Mutational analysis of a nanobody designed against a DUF1566 protein

The target was a DUF1566 domain-containing protein from Betaproteobacteria.

Target sequence: MQQIQLPPLVEGEIYVGVIGDKNGDFHHVILLPGDNDAATWQAQVEWAKSIGGDLPTRVEQAMLWANHRDQFQKRAYWSNTSDDDPDYAGWAWCQTFAYGDQTYDEQYSEFRARAVRRLSI

Starting nanobody, numbered sequentially rather than by an antibody scheme: AVQLQASGGGFVQPGGSLRLSCAASGFTGDFYLVGWFRQAPGKEREFVSAIAPRLGNRYYADSVKGRFTISRDNSKNTVYLQMNSLRAEDTATYYCAAGRDYAVDPEDYDYWGQGTQVTVSS

The two are predicted to dock like this:
């Protein structure tokens, strides 16, 4: 059995797991401390960068829902995924932590955020 | 002003059915999650069911899954809760509520209707 070596974590960080992308590259996902009050999508993107991270992808949010939902309030949290389709310009995806599904909403809507950081393997 | 009007409560025997309605005015249903809560005497208000805007995802408390069905008629701006196979423990005052935060806790919903009484007894 092979085991991926866990990266070092600082106080308040939580290891989420490993994700492989469509190019065959892998990265660790680490949940950062902090749970930012509801704000627009762009404000949350900027907030996540300000603490050294990024908003989670939809895949990362699915892992967070499945394995770490106790680390979230039972509300919606923004993902890093906006829709580039012209018919949906100005929308972004979020994960509900009350219900466990993903949906999209206008980027000026105010939802919470938590941030992750990623480490290439 | 946003207003919600719940109706359709009544007395029914165990195993029976009722259909609750939540008529909305003062907003479009496409932007709000609409939910149903219930409160039995001496207990806290608890989540029953909700229907999301746009995609229309439907959510249910475990205690009502398979027996209750939530639906929406956008032409009437009304949400329905079809309650089948009713049991004595379903007896409560039922409230509809609207919010934008995809929450389950009552304090996170912005607008509330008046209650409608559902009584299940033989």
């Amino acid at each position: 059995m092979q085991q991926i070596q866990l990266p070092p974590l600082v106080e308040g960080e939580i290891y989420v797991g490993v994700i492989g992308d469509k190019n065959g590259d892998f990265h660790h996902v680490i949940l950062l401390p902090g749970d930012n009050d509801a704000a627009t999508w762009q404000a949350q993107v900027e907030w996540a960068k300000s603490i050294g991270g990024d908003l989670p992808t939809r895949v990362e949010q699915a892992m967070l829902w499945a394995n770490h939902r106790d680390q979230f309030q039972k509300r919606a949290y923004w993902s890093n995924t906006s829709d580039d389709d012209p018919d949906y310009a100005g929308w972004a995806w979020c994960q509900t932590f009350a219900y466990g599904d993903q949906t999209y909403d206008e980027q000026y809507s105010e939802f919470r955020a938590r941030a992750v950081r990623r480490l290439s393997i | 002003a946003v207003q919600l009007q719940a109706s359709g409560g009544g007395f029914v025997q165990p195993g029976g059915s009722l259909r609750l309605s939540c008529a909305a005015s003062g907003f479009t249903g496409d932007f709000y999650l609409v939910g149903w809560f219930r409160q039995a005497p001496g207990k806290e208000r608890e989540f029953v069911s909700a229907i999301a805007p746009r995609l229309g995802n439907r959510y249910y408390a475990d205690s009502v899954k398979g027996r209750f069905t939530i639906s929406r008629d956008n032409s009437k701006n009304t949400v329905y809760l079809q309650m089948n196979s009713l049991r004595a423990e379903d007896t409560a005052t039922y409230y509809c509520a609207a919010g934008r935060d995809y929450a389950v806790d009552p304090e996170d919903y912005d607008y509330w209707g008046q209650g409608t009484q559902v009584t299940v007894s033989s």

All structures and effects were computational predictions, and nothing was measured in a laboratory.

(1) The mutation p.Tyr59Phe, in CDR2 of the binder, decreased predicted affinity relative to the starting design. Tyr59 had rested against target Tyr99 and Asp101 and formed a hydrogen bond with the latter. Phenylalanine keeps the ring but lacks the hydroxyl, so loss of that bond was a likely cause, although the variant could not be placed reliably on the target. The starting sequence remained the working design.

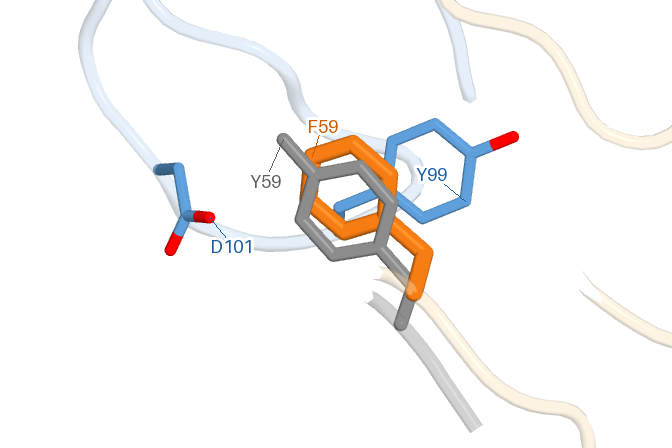
Binder p.Tyr59Phe is shown with the old side chain in gray, the new one in orange, and target Tyr99 and Asp101 in blue. Each close-up shows one of several predicted models, with close polar atoms joined by dashes; the text follows the consensus of the predictions, so the two can differ.

(2) With p.Asp101Trp in the binder's CDR3, the modelled interaction became weaker. The aspartate had lain against target Arg75 in a salt bridge, while its backbone was hydrogen-bonded to that of target Ala76. No dependable binding mode emerged for the variant, but a bulky, neutral indole cannot pair with arginine as a carboxylate does, which probably contributed to the loss.

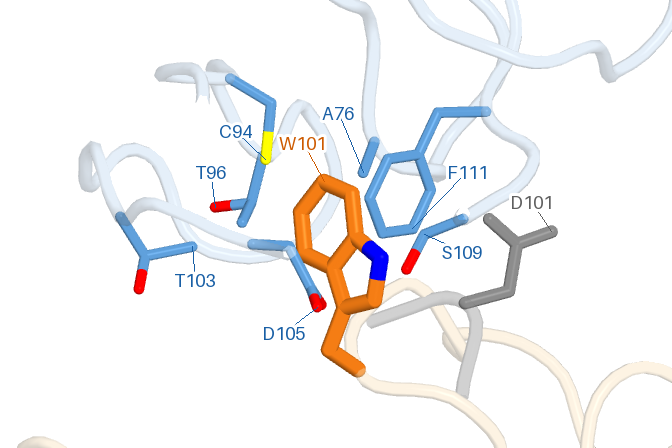
Binder p.Asp101Trp is overlaid on the earlier pose, near target Ala76, Thr96, Asp105 and Phe111.

(3) The CDR2 pair p.Arg54Leu and p.Tyr59Val was predicted to be severely damaging. Binder Arg54 had contacted target Trp91, donated a hydrogen bond to the backbone of target Tyr104 and formed a salt bridge with target Asp105. Leucine can supply neither polar interaction, and valine lacks the reach and hydroxyl of Tyr59. The resulting complex was uncertain, and the effect could not be divided between the mutations.

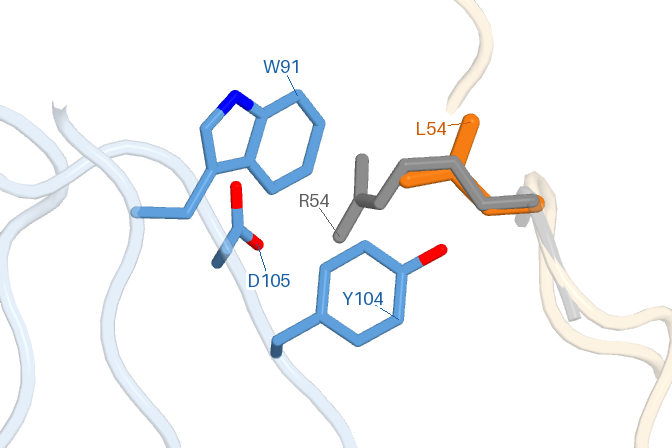
Binder p.Arg54Leu is superimposed on the earlier pose beside target Trp91, Tyr104 and Asp105.

(4) The CDR3 mutation p.Tyr102Leu lowered predicted affinity sharply. Binder Tyr102 had nestled among target Ala76, Thr96 and Thr103, on strands, and target Tyr99 and Phe111, in loops. A shorter, branched side chain presumably could not cover this surface as the flat ring did, although the model gave no trustworthy position for the leucine.

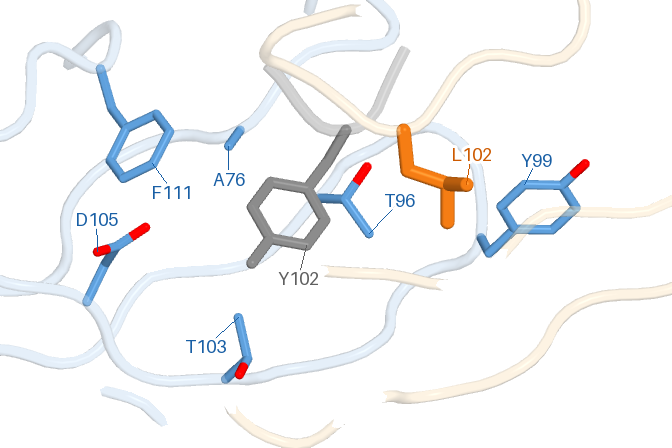
Binder p.Tyr102Leu is shown among target Ala76, Thr96, Tyr99, Thr103, Asp105 and Phe111.

(5) Combining p.Arg54Tyr in CDR2 with p.Tyr102Ile in CDR3 made the modelled interaction much weaker. The binder lost both the positive charge that had paired with target Asp105 and the ring that had lain against target Thr96, Phe111 and their neighbours. Its orientation on the target was unresolved. Variant 4 suggested that an aliphatic residue at position 102 could be enough to explain this, but neither mutation was tested alone.

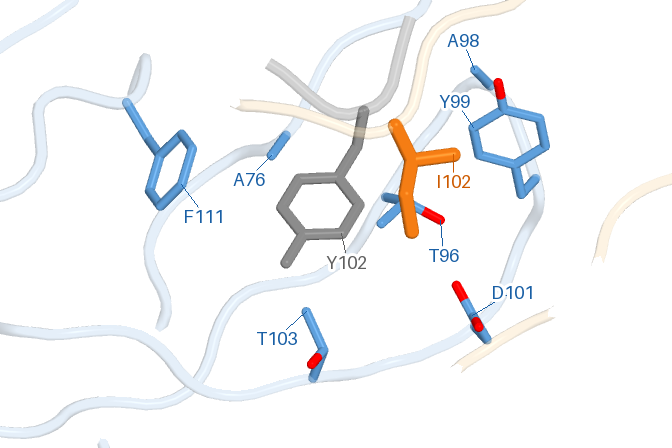
Binder p.Tyr102Ile is placed on the earlier pose, with target residues including Ala76, Thr96, Tyr99 and Phe111.

(6) In CDR2, p.Tyr59Arg was expected to reduce affinity greatly. Arginine might in principle have paired with target Asp101, the hydrogen-bond partner of the original tyrosine, yet no convincing complex was obtained. A flexible, charged side chain was apparently no substitute for a rigid phenol that also lay against target Tyr99.

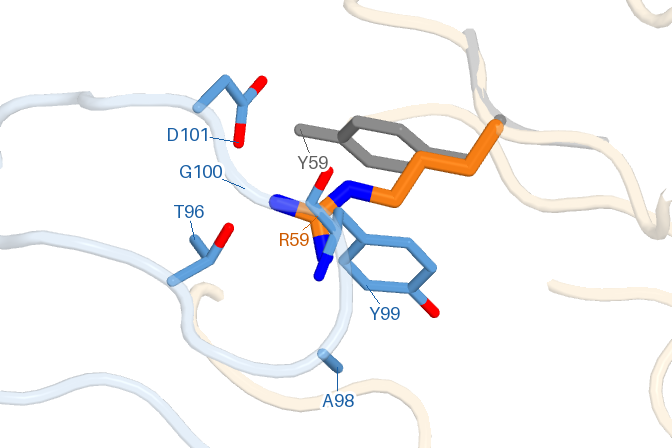
Binder p.Tyr59Arg is overlaid on the earlier pose near target Thr96, Ala98, Tyr99, Gly100 and Asp101.

(7) At the same position, p.Tyr59Ile caused a large decrease in predicted affinity. Isoleucine is hydrophobic, but it offers neither an aromatic surface to target Tyr99 nor a hydrogen bond to target Asp101. Its own contacts could not be assigned with confidence. The larger penalty than with phenylalanine suggested that the ring contributed in addition to the hydroxyl.

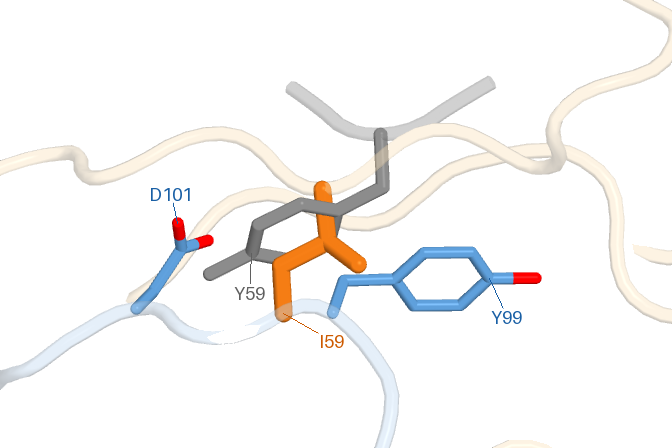
Binder p.Tyr59Ile appears beside target Tyr99 and Asp101.

(8) The CDR3 mutation p.Tyr102Phe was predicted to be highly damaging. It removed only the hydroxyl from the ring that had contacted target Ala76, Thr96, Tyr99, Thr103 and Phe111, yet the binder no longer had a well-defined placement. This pointed to a role for the hydroxyl, which leucine and isoleucine also lack. The starting contacts included no hydrogen bond from Tyr102, however, and did not explain the size of the effect.

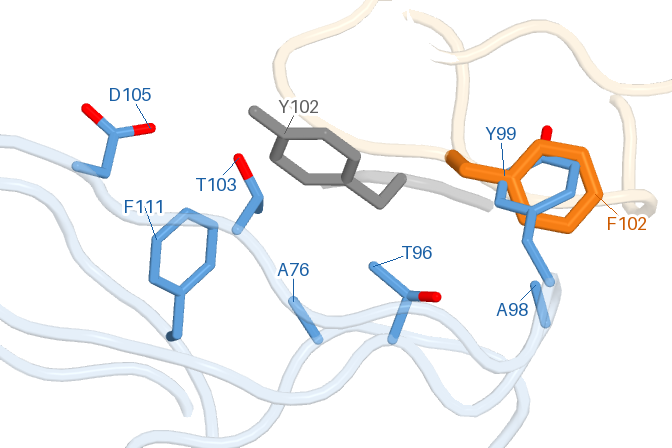
Binder p.Tyr102Phe is superimposed on the earlier pose, near target Ala76, Thr96, Thr103, Asp105 and Phe111.

(9) With p.Tyr59Leu in CDR2, the modelled interaction weakened substantially. The tyrosine's contacts with target Tyr99 and Asp101 gave way to an uncertain arrangement. Because leucine fared as poorly as isoleucine, the absence of the phenol seemed more important than where the replacement branched. The working design was still the starting sequence.

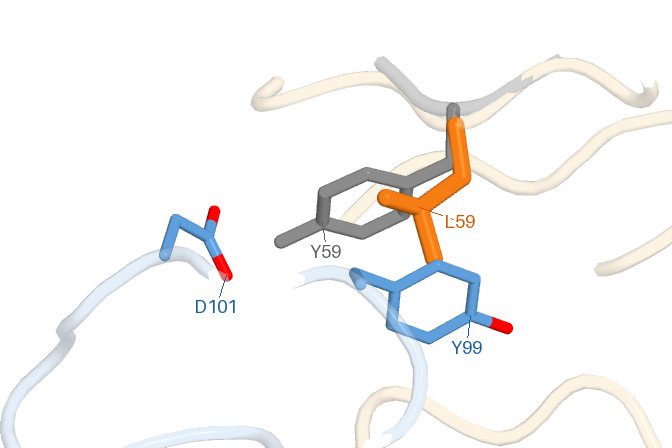
Binder p.Tyr59Leu is laid over the earlier pose next to target Tyr99 and Asp101.

(10) The CDR1 mutation p.Phe31Asn increased predicted affinity greatly. Phe31 had only grazed target Glu106, and the asparagine made no persistent contact. New interactions appeared elsewhere: binder Arg54 settled against target Tyr104, and binder Asp101 contacted target Phe111 and gained a hydrogen bond to the backbone of target Ala76. Replacing a large, poorly engaged hydrophobic group with a small polar one may have let the other loops seat better. This variant became the working design.

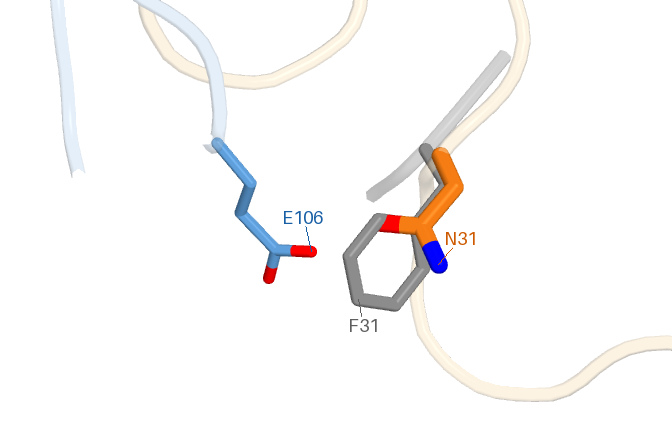
Binder p.Phe31Asn is shown with target Glu106.

(11) Together, p.Pro53Arg and p.Tyr59Lys in CDR2 were expected to reduce affinity drastically relative to the new working design. Pro53 had no stable target contact, although its rigidity may have shaped the loop, whereas Tyr59 still engaged target Tyr99 and Asp101. The variant had no reliable binding geometry and was discarded. The result agreed with the other Tyr59 replacements, but a contribution from position 53 could not be excluded.

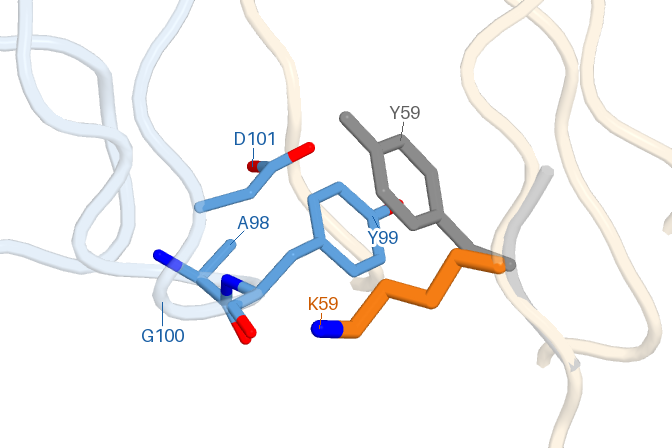
Binder p.Tyr59Lys is overlaid on the earlier pose alongside target Ala98, Tyr99, Gly100 and Asp101.

(12) Near the beginning of CDR3, p.Gly99Val was predicted to be advantageous. Neither residue made a lasting contact with the target. Elsewhere, binder Arg54 lost its packing against target Tyr104, and binder Tyr102 lost a hydrogen bond that it had made to target Asp105 in the working design. The contacts therefore did not account for the gain, though valine may have restrained a loop that glycine left flexible. The mutation was carried forward.

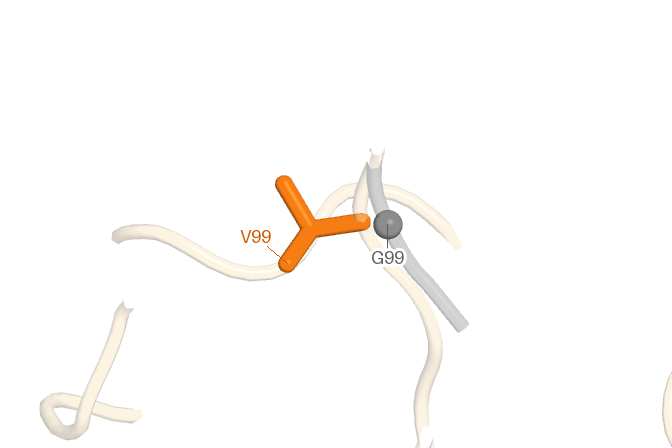
Binder p.Gly99Val is shown with no target residue near enough to be drawn.

(13) The CDR2 mutation p.Leu55Ala left predicted affinity essentially unchanged. Leu55 had leaned on target Thr103 and Tyr104, whereas the shorter alanine had no consistent partner. That packing apparently added little, illustrating that a residue can touch the target without being important to the predicted interaction. The working design kept leucine.

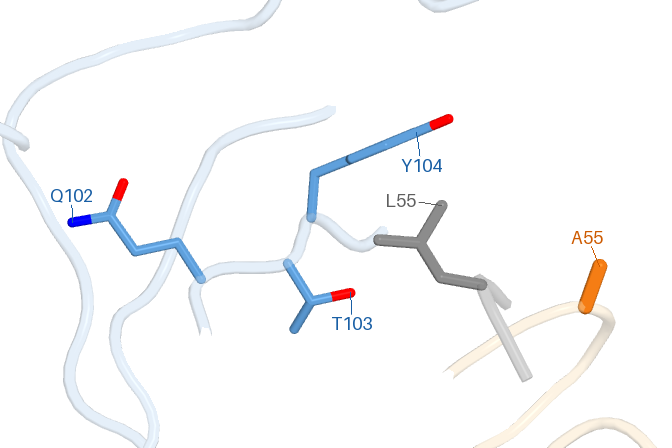
Binder p.Leu55Ala appears beside target Gln102, Thr103 and Tyr104.

(14) With p.Gly29Asp in CDR1 and p.Arg100Lys in CDR3, the modelled interaction became stronger. Binder position 29 had no sustained target contact before or after. Arg100 had formed a hydrogen bond with target Ser109, while the lysine kept the positive charge but only brushed target Glu110. Binder Tyr102 also recovered the packing against target Tyr99 seen in the starting design. A small adjustment of CDR3 was a possible explanation, but neither mutation could be credited separately. Both entered the working design.

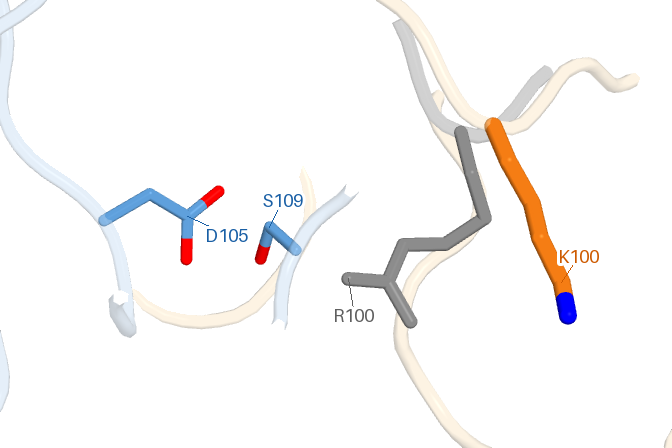
Binder p.Arg100Lys is shown near target Asp105 and Ser109.

(15) After p.Tyr102Lys in CDR3, predicted affinity fell steeply. The tyrosine had still occupied the surface formed by target Ala76, Thr96, Tyr99, Thr103 and Phe111, and no credible pose was found with lysine. Exchanging the phenol for a slender, charged chain probably sacrificed packing and brought a charge into largely nonpolar surroundings. Tyr102 was retained.

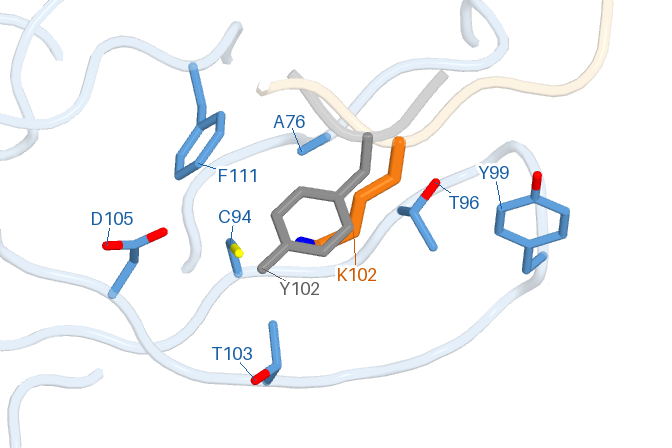
Binder p.Tyr102Lys is shown among target residues including Ala76, Thr96, Tyr99, Thr103 and Phe111.

(16) Also in CDR3, p.Val104Trp was expected to reduce affinity markedly. Valine had fitted against target Lys74, Ala98 and Tyr99. Tryptophan touched target Thr96 in place of Lys74, and the binder shifted. Framework Phe47 lost contact with target Tyr99, which instead formed a hydrogen bond with the backbone of binder Tyr60. Binder Leu55 left target Trp91 and met Thr103, while binder Asn57 switched its hydrogen bond from target Thr103 to target Asp101. The indole appeared too large for the original arrangement, and the mutation was not kept.

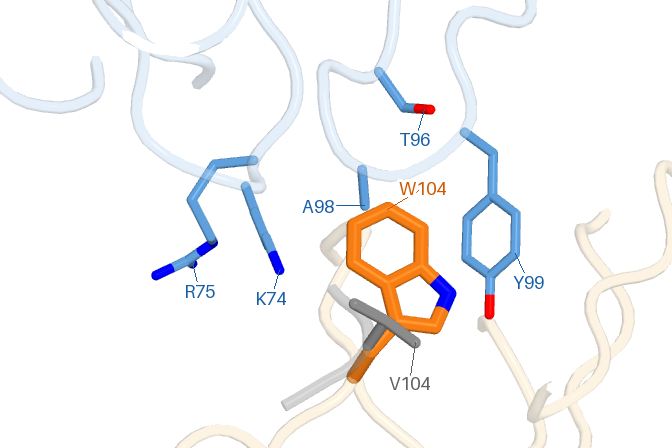
Binder p.Val104Trp is shown with target Lys74, Arg75, Thr96, Ala98 and Tyr99.

(17) The CDR3 mutation p.Tyr109Phe was predicted to be tolerated, with no clear change in either direction. Binder Tyr109 had formed a hydrogen bond with target Tyr99 in the starting design but made only marginal contact in the working design. Phenylalanine had no regular target partner, and binder Arg54 gained a contact with target Glu106. The hydroxyl thus seemed dispensable in this background, and the working design was left as it was.

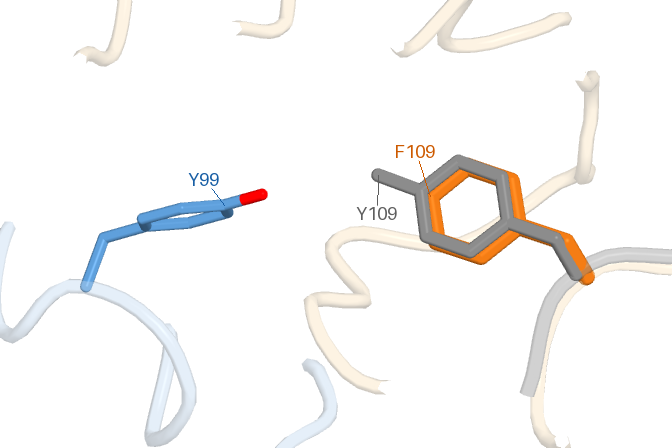
Binder p.Tyr109Phe appears next to target Tyr99.

The best design overall was variant 14, which carried p.Gly29Asp, p.Phe31Asn, p.Gly99Val and p.Arg100Lys. Its interface was modelled with confidence, and its predicted affinity was far higher than that of the starting design.

Final sequence: AVQLQASGGGFVQPGGSLRLSCAASGFTDDNYLVGWFRQAPGKEREFVSAIAPRLGNRYYADSVKGRFTISRDNSKNTVYLQMNSLRAEDTATYYCAAVKDYAVDPEDYDYWGQGTQVTVSS

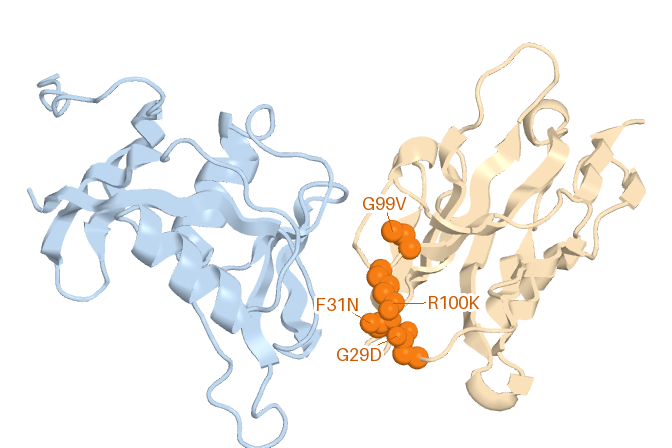
The whole final complex is shown with the target in pale blue, the binder in pale orange and the side chains that differ from the start as orange spheres.

Taken together, the predictions favored tyrosine at binder positions 59 and 102. Tyr59 combined packing against target Tyr99 with a hydrogen bond to target Asp101, while Tyr102 covered target Ala76, Thr96, Tyr99, Thr103 and Phe111. Aliphatic and basic replacements were strongly disfavored at both sites, and even phenylalanine was predicted to be damaging, especially at 102. The models also preferred a compact hydrophobic valine at binder position 104 and an acidic aspartate at binder position 101, facing target Arg75, over tryptophan at either site.

Other binder residues completed the modelled interface, although none was mutated alone. Phe47 and the Ala103 backbone engaged target Tyr99, Asn57 was hydrogen-bonded to target Thr103, and Arg54 and Asp108 formed salt bridges with target Asp105 and Arg75, respectively. The bulk of binder Leu55 and the hydroxyl of binder Tyr109 appeared optional.

The predicted gains came from outside this core. They favored a small polar residue over phenylalanine at binder position 31, valine over glycine at 99, and Asp29 with Lys100 as a pair, with the central tyrosines and the charge pairs left intact.